# Mutating a minibinder against a YbjN domain protein

The target is a YbjN domain-containing protein from Actinomycetes.

Target sequence: MSIDPAGLPNFGAEPSPNDGGPETEIQMVRPDQDLIKQLLDQLELKYGVDEDGDLVAPYEGFRVVYMFRGEQGELFMLRTYYDREFPIEERPTVLDALDQWNRDTLWPKAYTHTREDGKVFLATEYQLVTVNQVNLDFFVSNLASWMDASIRFDGWIAERLGLEQQASEGEGGKGGDDAEGDAPQGA

Starting binder: SDRLLRFLLEMIARAFAELLIKLMRKIVGGDQDSEEAKEIARAIREIFKAYMDAVKELGREEDRRRRRR

Co-folded model of the target and the binder:
């Protein structure tokens, strides 16, 4: 037989060494906000929808925003806002640190925001064009890697600027003090 | 040591990603209520907490080194 039945025209099904079930090797997904909500629900993680309609999930020391843009929602965006804030006079030092990060690290890219009250805070950001469907493993790997990138950036910036690391329970007074919920999003 | 902690972080990160993929496969396949999906979700939550703690501890050790000059 000169034609591979699992060949080129069938982009949704490819041969597997396991010959396992139909969902073993290649699954395509159309990512949207509901899919991410389902994931967060299964993990019993908190989240909300902000005034721009974007999904926001708080974690210890930062919050992740999951955004879909474009007419078909095809531009998927990940942004992390970090809880650390700096007075405006420290902005030049913060910018120097971020310039170092961006030169030394391919991903993610980091930047600052200055609020109207003069406080400076940090964000990291990444975009992925999904064009209808993408490979499920690829999409989820981006979600997992983004969590890793956010955690590592927070630790790095704390070390670089001589700040306290975000402690587990018992070392910082983070909990209890600030019931942040709806901090300034989109600012 | 730092090298051991970094090695454990890489192993934990790989386990986290693999479990997250497995859970998402259950969700997309409609098996999110299965016993296996619940076990995977629990494992992910436990690993995520351990990962956060480990990264923070690594940062504290690096802080001490930088401050010693």
């Amino acid at each position: 037989m000169s034609i591979d039945p699992a060949g080129l025209p069938n982009f949704g099904a490819e041969p597997s060494p396991n010959d396992g079930g139909p969902e073993t090797e290649i699954q395509m997904v159309r990512p949207d906000q509901d899919l991410i909500k389902q994931l967060l629900d299964q993990l019993e993680l908190k989240y909300g929808v902000d005034e721009d309609g974007d999904l926001v999930a708080p974690y210890e020391g930062f919050r992740v925003v999951y955004m879909f843009r474009g007419e078909q929602g095809e531009l998927f965006m990940l942004r992390t806002y970090y809880d650390r804030e700096f007075p405006i006079e420290e902005r030049p030092t913060v910018l120097d640190a971020l310039d170092q990060w961006n030169r030394d690290t391919l991903w993610p890219k980091a930047y600052t925001h200055t609020r109207e009250d003069g406080k400076v805070f940090l964000a990291t950001e990444y975009q992925l064009v999904t064009v209808n469907q993408v490979n499920l493993d690829f999409f989820v790997s981006n979600l997992a890697s983004w969590m890793d990138a956010s955690i590592r950036f927070d630790g790095w910036i704390a070390e670089r600027l001589g700040l306290e690391q975000q402690a587990s329970e018992g070392e910082g007074g983070k909990g209890g003090d600030d019931a942040e919920g709806d901090a300034p999003q989109g600012a | 040591s730092d090298r051991l902690l970094r090695f454990l972080l890489e192993m934990i990160a790989r386990a986290f990603a693999e479990l997250l993929i497995k859970l998402m496969r259950k969700i997309v396949g409609g098996d999110q209520d299965s016993e296996e999906a619940k076990e995977i979700a629990r494992a992910i939550r436990e690993i995520f907490k351990a990962y956060m703690d480990a990264v923070k501890e690594l940062g504290r050790e690096e802080d001490r080194r930088r401050r010693r000059r």

All structures and binding effects described here come from computer prediction, and none has been measured.

## p.Ala17Thr

Problem: How does p.Ala17Thr, in helix 1, compare with the starting binder, the first incumbent?

Solution: Predicted binding is essentially unchanged, so the incumbent stays. Alanine only grazes target Ala144, while the larger threonine rests against target Ser141 and Ala144. The extra bulk fits but brings no evident gain.

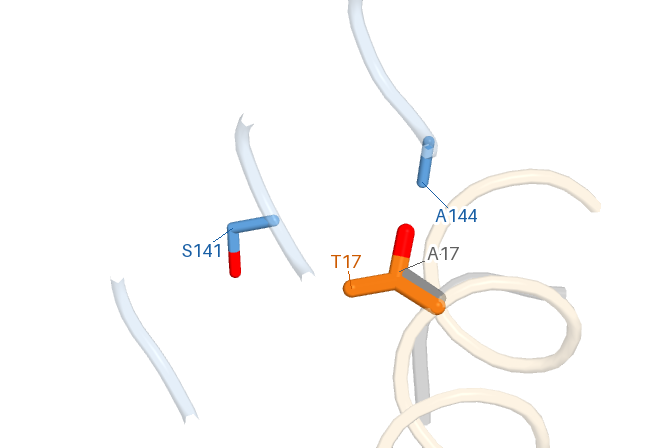
The p.Ala17Thr site, with the old side chain in gray, the new in orange, and target Ser141 and Ala144 in blue. Throughout, dashed lines are the polar contacts of just the one model drawn; a bond that most other predictions lack is treated as absent in the text.

## p.Phe16Ile

Problem: What follows when p.Phe16Ile removes an aromatic ring from helix 1?

Solution: The variant is about as likely to bind, by the model, and is not kept. Phenylalanine lies against target Ala144 and Met147, whereas isoleucine finds no lasting partner. The ring's contacts appear dispensable here.

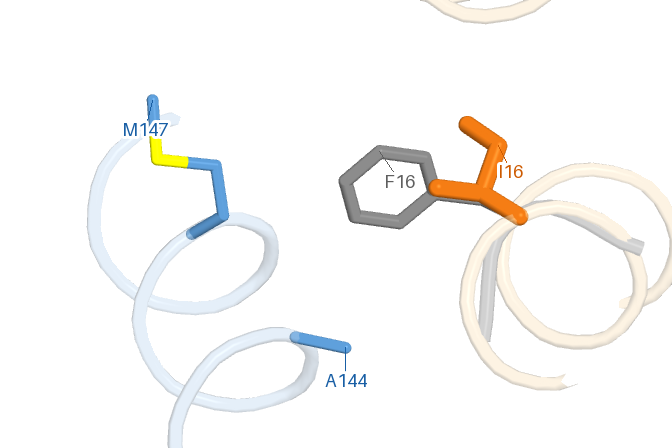
Mutation p.Phe16Ile beside target Ala144 and Met147.

## p.Leu9Val

Problem: Does shortening a helix 1 side chain with p.Leu9Val matter?

Solution: It is predicted to improve binding, and the variant becomes the incumbent. Leucine only brushes target Arg152, and valine has no stable contact, but the binder shifts. Binder Arg45 gains a hydrogen bond to the backbone of target Gln42, while binder Met52 and Val55 meet target Phe62 and Asp148, respectively. Binder Phe16 and Phe48 leave target Met147, and binder Tyr51 loses a hydrogen bond to target Asp148. The benefit plausibly comes from this reseating.

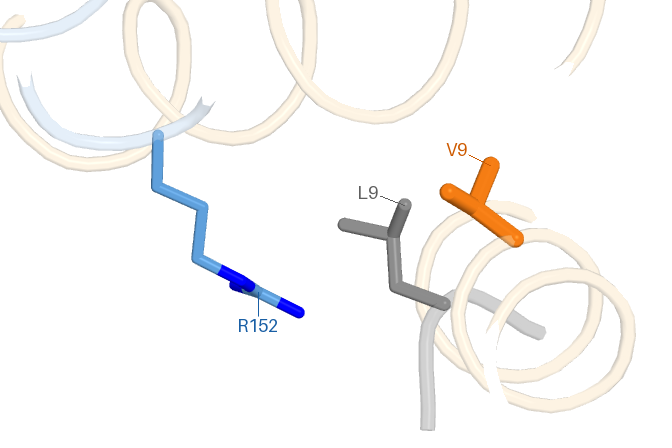
Mutation p.Leu9Val with target Arg152.

## p.Ser1Val, p.Arg67Gln and p.Arg68Tyr

Problem: What comes of p.Ser1Val and p.Arg68Tyr in the terminal loops, with p.Arg67Gln in helix 2?

Solution: They are expected to make little difference and are set aside. Binder Arg67 touches target Arg160, bringing positive charges together. Glutamine removes both the contact and the repulsion, which may cancel out. Neither loop position engages the target before or after.

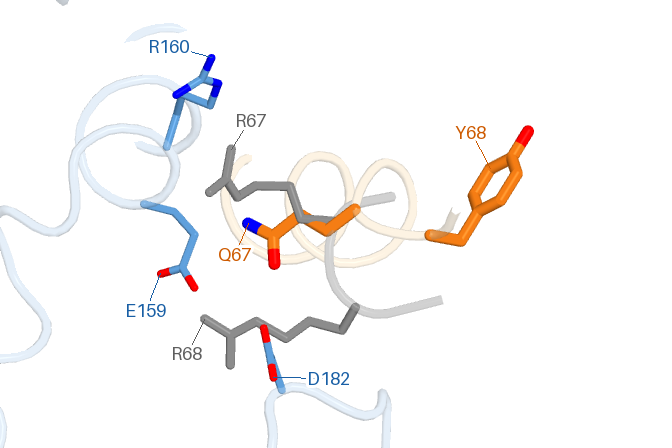
Mutations p.Arg67Gln and p.Arg68Tyr with target Glu159, Arg160 and Asp182.

## p.Asp31Asn

Problem: What is the effect of p.Asp31Asn, which removes a charge from the loop between the helices?

Solution: Predicted binding holds level, and the incumbent remains. Neither side chain keeps contact with the target, which probably explains the indifference.

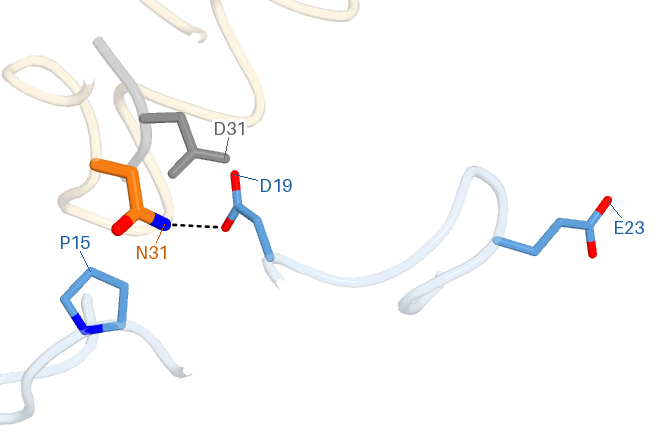
Mutation p.Asp31Asn with target Pro15, Asp19 and Glu23.

## p.Ala17Thr, p.Met24Ala and p.Arg66Met

Problem: How does the binder fare with p.Ala17Thr and p.Met24Ala in helix 1, plus p.Arg66Met in helix 2?

Solution: This variant is more likely to bind, by the model, and all three mutations join the incumbent. Binder Thr17 again meets target Ser141 and Ala144. Binder Ala24 retains methionine's contacts with target Leu136 and Val140 but no longer reaches Leu35 or Leu39.

At binder position 66, a salt bridge to target Asp104 gives way to methionine lying against target Trp101, Asp104 and Trp156. A flexible, nonpolar side chain suits tryptophan rings and may explain the gain. No mutation can take sole credit, however, and p.Ala17Thr alone is neutral in the starting binder.

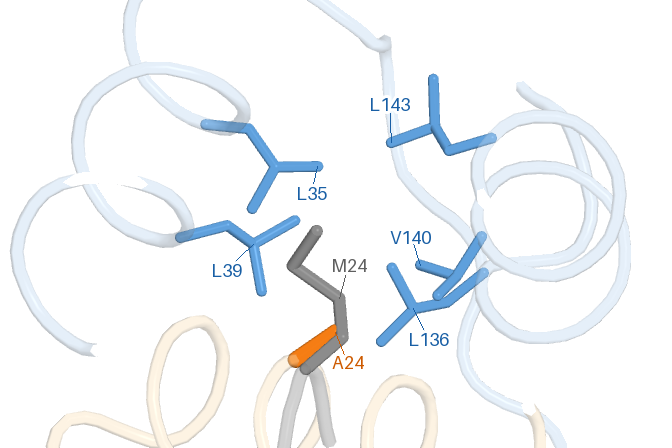
Mutation p.Met24Ala among target Leu35, Leu39, Leu136, Val140 and Leu143.

## p.Gly59Trp

Problem: What happens when p.Gly59Trp adds a large ring system to helix 2?

Solution: The mutation is expected to hurt binding and is dropped. Glycine skims target Arg152, Gly155 and Trp156. Tryptophan presses against them and hydrogen-bonds to the Arg152 backbone. Elsewhere, binder Lys49 loses its salt bridge to target Glu60, which pairs with binder Lys56 instead. Binder Tyr51 loses its hydrogen bond to the backbone of target Asp148, and binder Met52 leaves target Phe62. The bulk seems to disturb the rest of the helix.

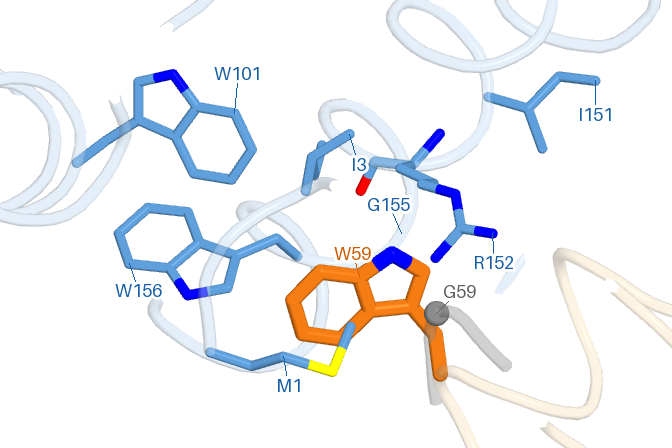
Mutation p.Gly59Trp near target Arg152, Gly155 and Trp156, with the old binder laid onto the new pose.

## p.Asp31Lys, p.Gly59Trp and p.Glu62Arg

Problem: How does p.Gly59Trp behave alongside two charge reversals, p.Asp31Lys in the loop and p.Glu62Arg in helix 2?

Solution: Predicted binding is reduced, so the incumbent stands. Binder Lys31 gains a salt bridge to target Glu23, and binder position 62 trades contact with target Trp156 for a salt bridge to target Glu159. Binder Trp59 meets target Gly155, Trp156 and Glu159. Yet the pose shifts, and the same interactions of binder Lys49, Tyr51 and Met52 disappear. The new charge pairs apparently fail to compensate.

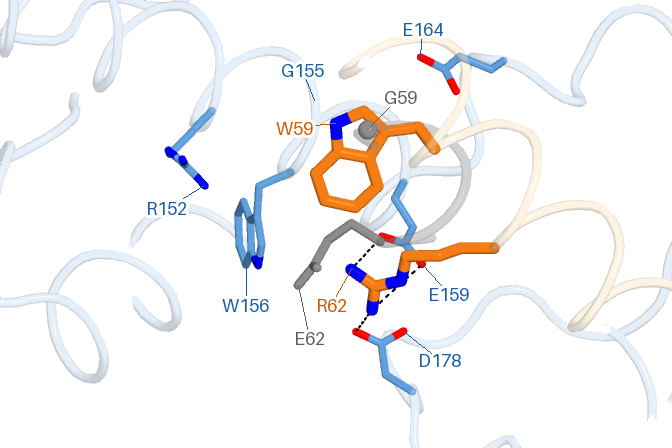
Mutations p.Gly59Trp and p.Glu62Arg near target Gly155, Trp156 and Glu159, with the old binder superimposed on the new pose.

## p.Glu10Asn

Problem: Does removing a negative charge from helix 1 with p.Glu10Asn change anything?

Solution: The model finds little difference in binding, and glutamate is retained. Binder Glu10 pairs with target Arg152 in the starting design but has no regular partner in the incumbent. Asparagine has none either, so there is seemingly little to lose.

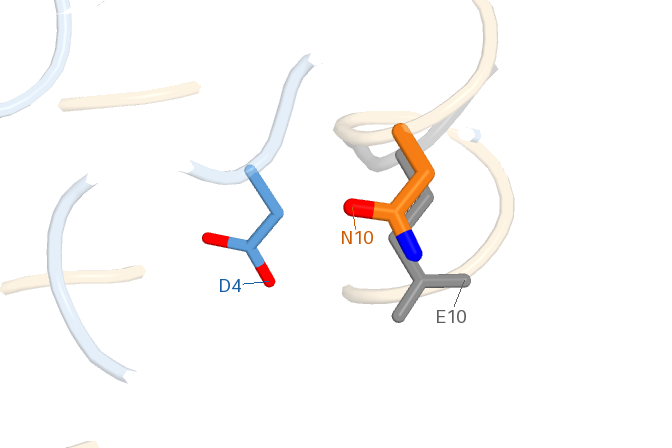
Mutation p.Glu10Asn with target Asp4.

## p.Asp63Leu

Problem: What results when p.Asp63Leu makes a helix 2 position hydrophobic?

Solution: It is predicted to impair binding and is not adopted. Both side chains touch target Trp156, Glu159 and Arg160. Leucine removes aspartate's repulsion with Glu159 but also its salt bridge to Arg160. A bulky nonpolar group may sit poorly between these charged target residues, so the lost bridge need not be the cause.

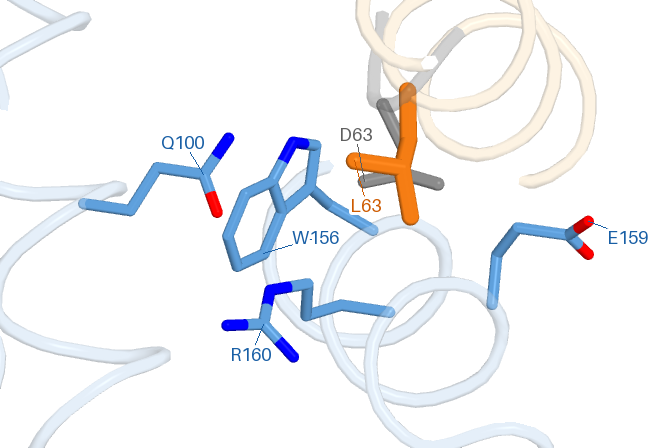
Mutation p.Asp63Leu with target Gln100, Trp156, Glu159 and Arg160.

## p.Asp33Glu, p.Gly59Trp and p.Met66Arg

Problem: What does p.Asp33Glu in the loop do together with p.Gly59Trp and p.Met66Arg in helix 2?

Solution: By the model, this variant is less likely to bind, and it is discarded. Binder position 33 stays off the interface. In a shifted pose, binder Trp59 leans on target Arg152. Binder Arg66 gives up methionine's contacts with target Trp101, Asp104 and Trp156 and approaches the like-charged Arg152. Since p.Gly59Trp is unfavorable alone, the arginine's share is uncertain.

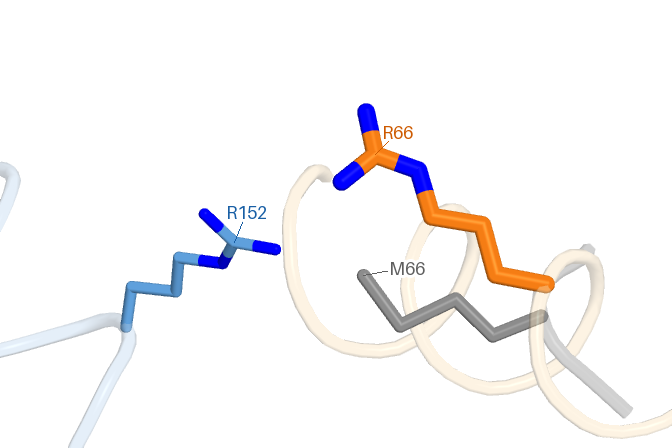
Mutation p.Met66Arg near target Arg152, with the old binder overlaid on the new pose.

## p.Phe16Leu, p.Ile44Met and p.Lys49Glu

Problem: How do p.Phe16Leu in helix 1 and p.Ile44Met and p.Lys49Glu in helix 2 perform?

Solution: Together they reduce predicted binding, and none is kept. Binder position 16 loses touch with target Ala144, while Met44 preserves isoleucine's contact with target Leu43. The charge reversal at binder position 49 removes the salt bridge to target Glu60, a plausible cause that this combination cannot isolate.

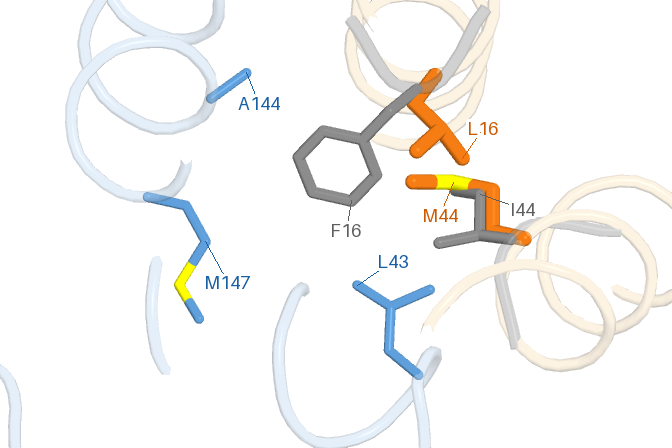
Mutations p.Ile44Met and p.Phe16Leu with target Leu43, Ala144 and Met147.

## p.Ile21Thr, p.Arg25Asn and p.Asp63Ala

Problem: What is the net effect of p.Ile21Thr and p.Arg25Asn in helix 1 with p.Asp63Ala in helix 2?

Solution: Predicted binding is about the same, leaving the incumbent in place. Binder Thr21 keeps contact with target Asp137 but loses Val140. Binder Asn25 replaces a salt bridge to target Asp137 with a hydrogen bond and touches target Leu136. Binder Ala63 keeps aspartate's neighbors without the bridge to target Arg160. That bridge thus seems dispensable, although a new hydrogen bond from binder Arg67 to the backbone of target Glu159 may compensate.

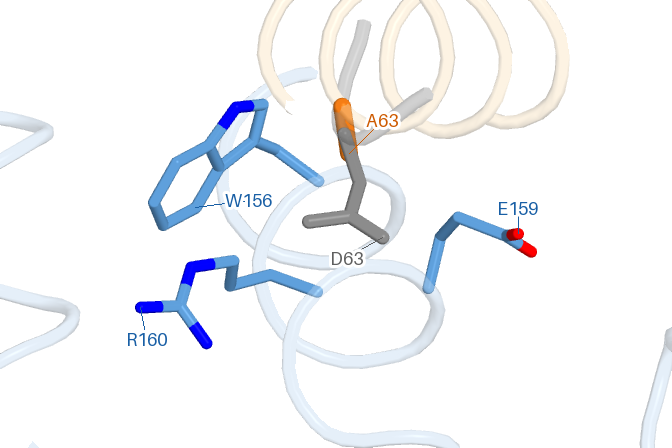
Mutation p.Asp63Ala beside target Trp156, Glu159 and Arg160.

## p.Ile44Leu

Problem: Does p.Ile44Leu, which moves a side-chain branch in helix 2, matter?

Solution: The swap is expected to hurt binding, so isoleucine stays. Both isomers touch target Leu43, but binder Leu23 loses that same partner, binder Leu20 leaves target Ala144, and binder Lys49 parts from target Glu60. Isoleucine's shape may help seat both helices.

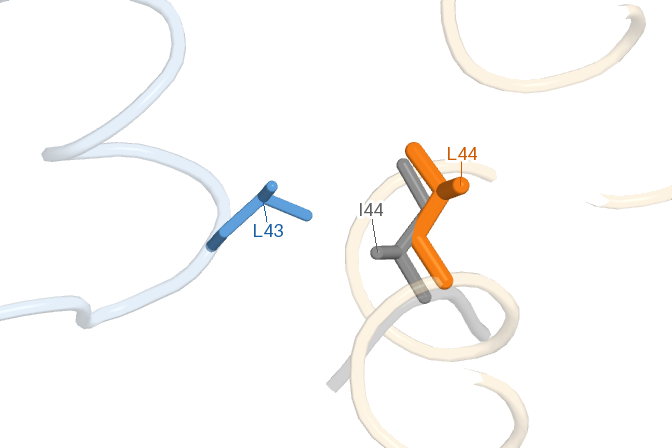
Mutation p.Ile44Leu beside target Leu43.

## p.Ile21Val, p.Gln32Asn and p.Arg60Val

Problem: What follows from shortening side chains with p.Ile21Val in helix 1, p.Gln32Asn in the loop and p.Arg60Val in helix 2?

Solution: The set is predicted to impair binding and is rejected. Binder position 21 still touches target Asp137 and Val140, position 32 keeps its backbone hydrogen bond to target Gln42, and position 60 still meets target Gly155 and Glu159. The contacts do not explain the decline.

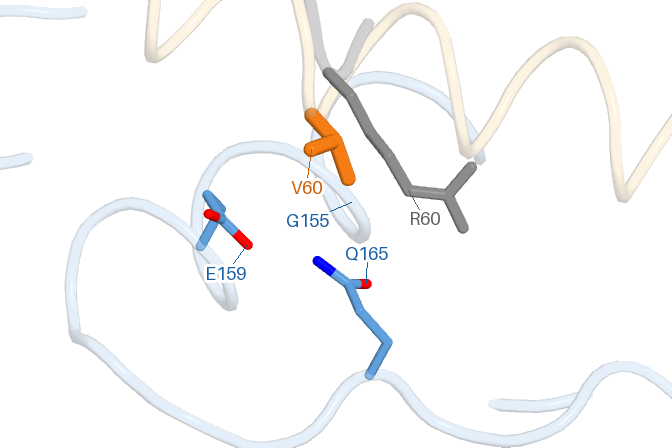
Mutation p.Arg60Val with target Gly155, Glu159 and Gln165.

## The resulting binder

The best design carries p.Leu9Val, p.Ala17Thr, p.Met24Ala and p.Arg66Met. By the model, it is far more likely to bind than the starting design, and its interface is predicted with confidence.

Final binder: SDRLLRFLVEMIARAFTELLIKLARKIVGGDQDSEEAKEIARAIREIFKAYMDAVKELGREEDRRMRRR

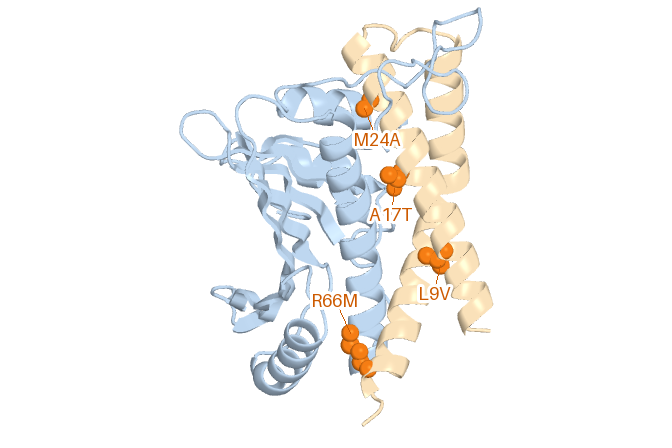
The final complex, with the target in pale blue, the binder in pale orange and side chains that differ from the start as orange spheres.

## What the predictions favor

On helix 1, the predictions favor a largely nonpolar face. Binder Thr17, Leu20, Ile21, Ala24 and Val28 cover the target helix from Leu136 to Ala144, while binder Leu23 and Ile27 meet target Leu39 and Gln42.

On helix 2, they favor isoleucine at position 44 against target Leu43. Aromatic or nonpolar side chains at binder positions 48, 51, 52 and 55 cover target Tyr59, Phe62, Met147 and Ile151. Positive charges at binder positions 45 and 49 pair with target Glu44 and Glu60, and the latter bridge is missing in several poorer variants. The preferred design also has valine at position 9 and, as part of a combined change, methionine at 66 against target Trp101 and Trp156.

The predictions argue against tryptophan in place of binder Gly59 and against leucine at binder positions 44 or 63. More broadly, they favor keeping both helices seated over adding local contacts at the expense of others.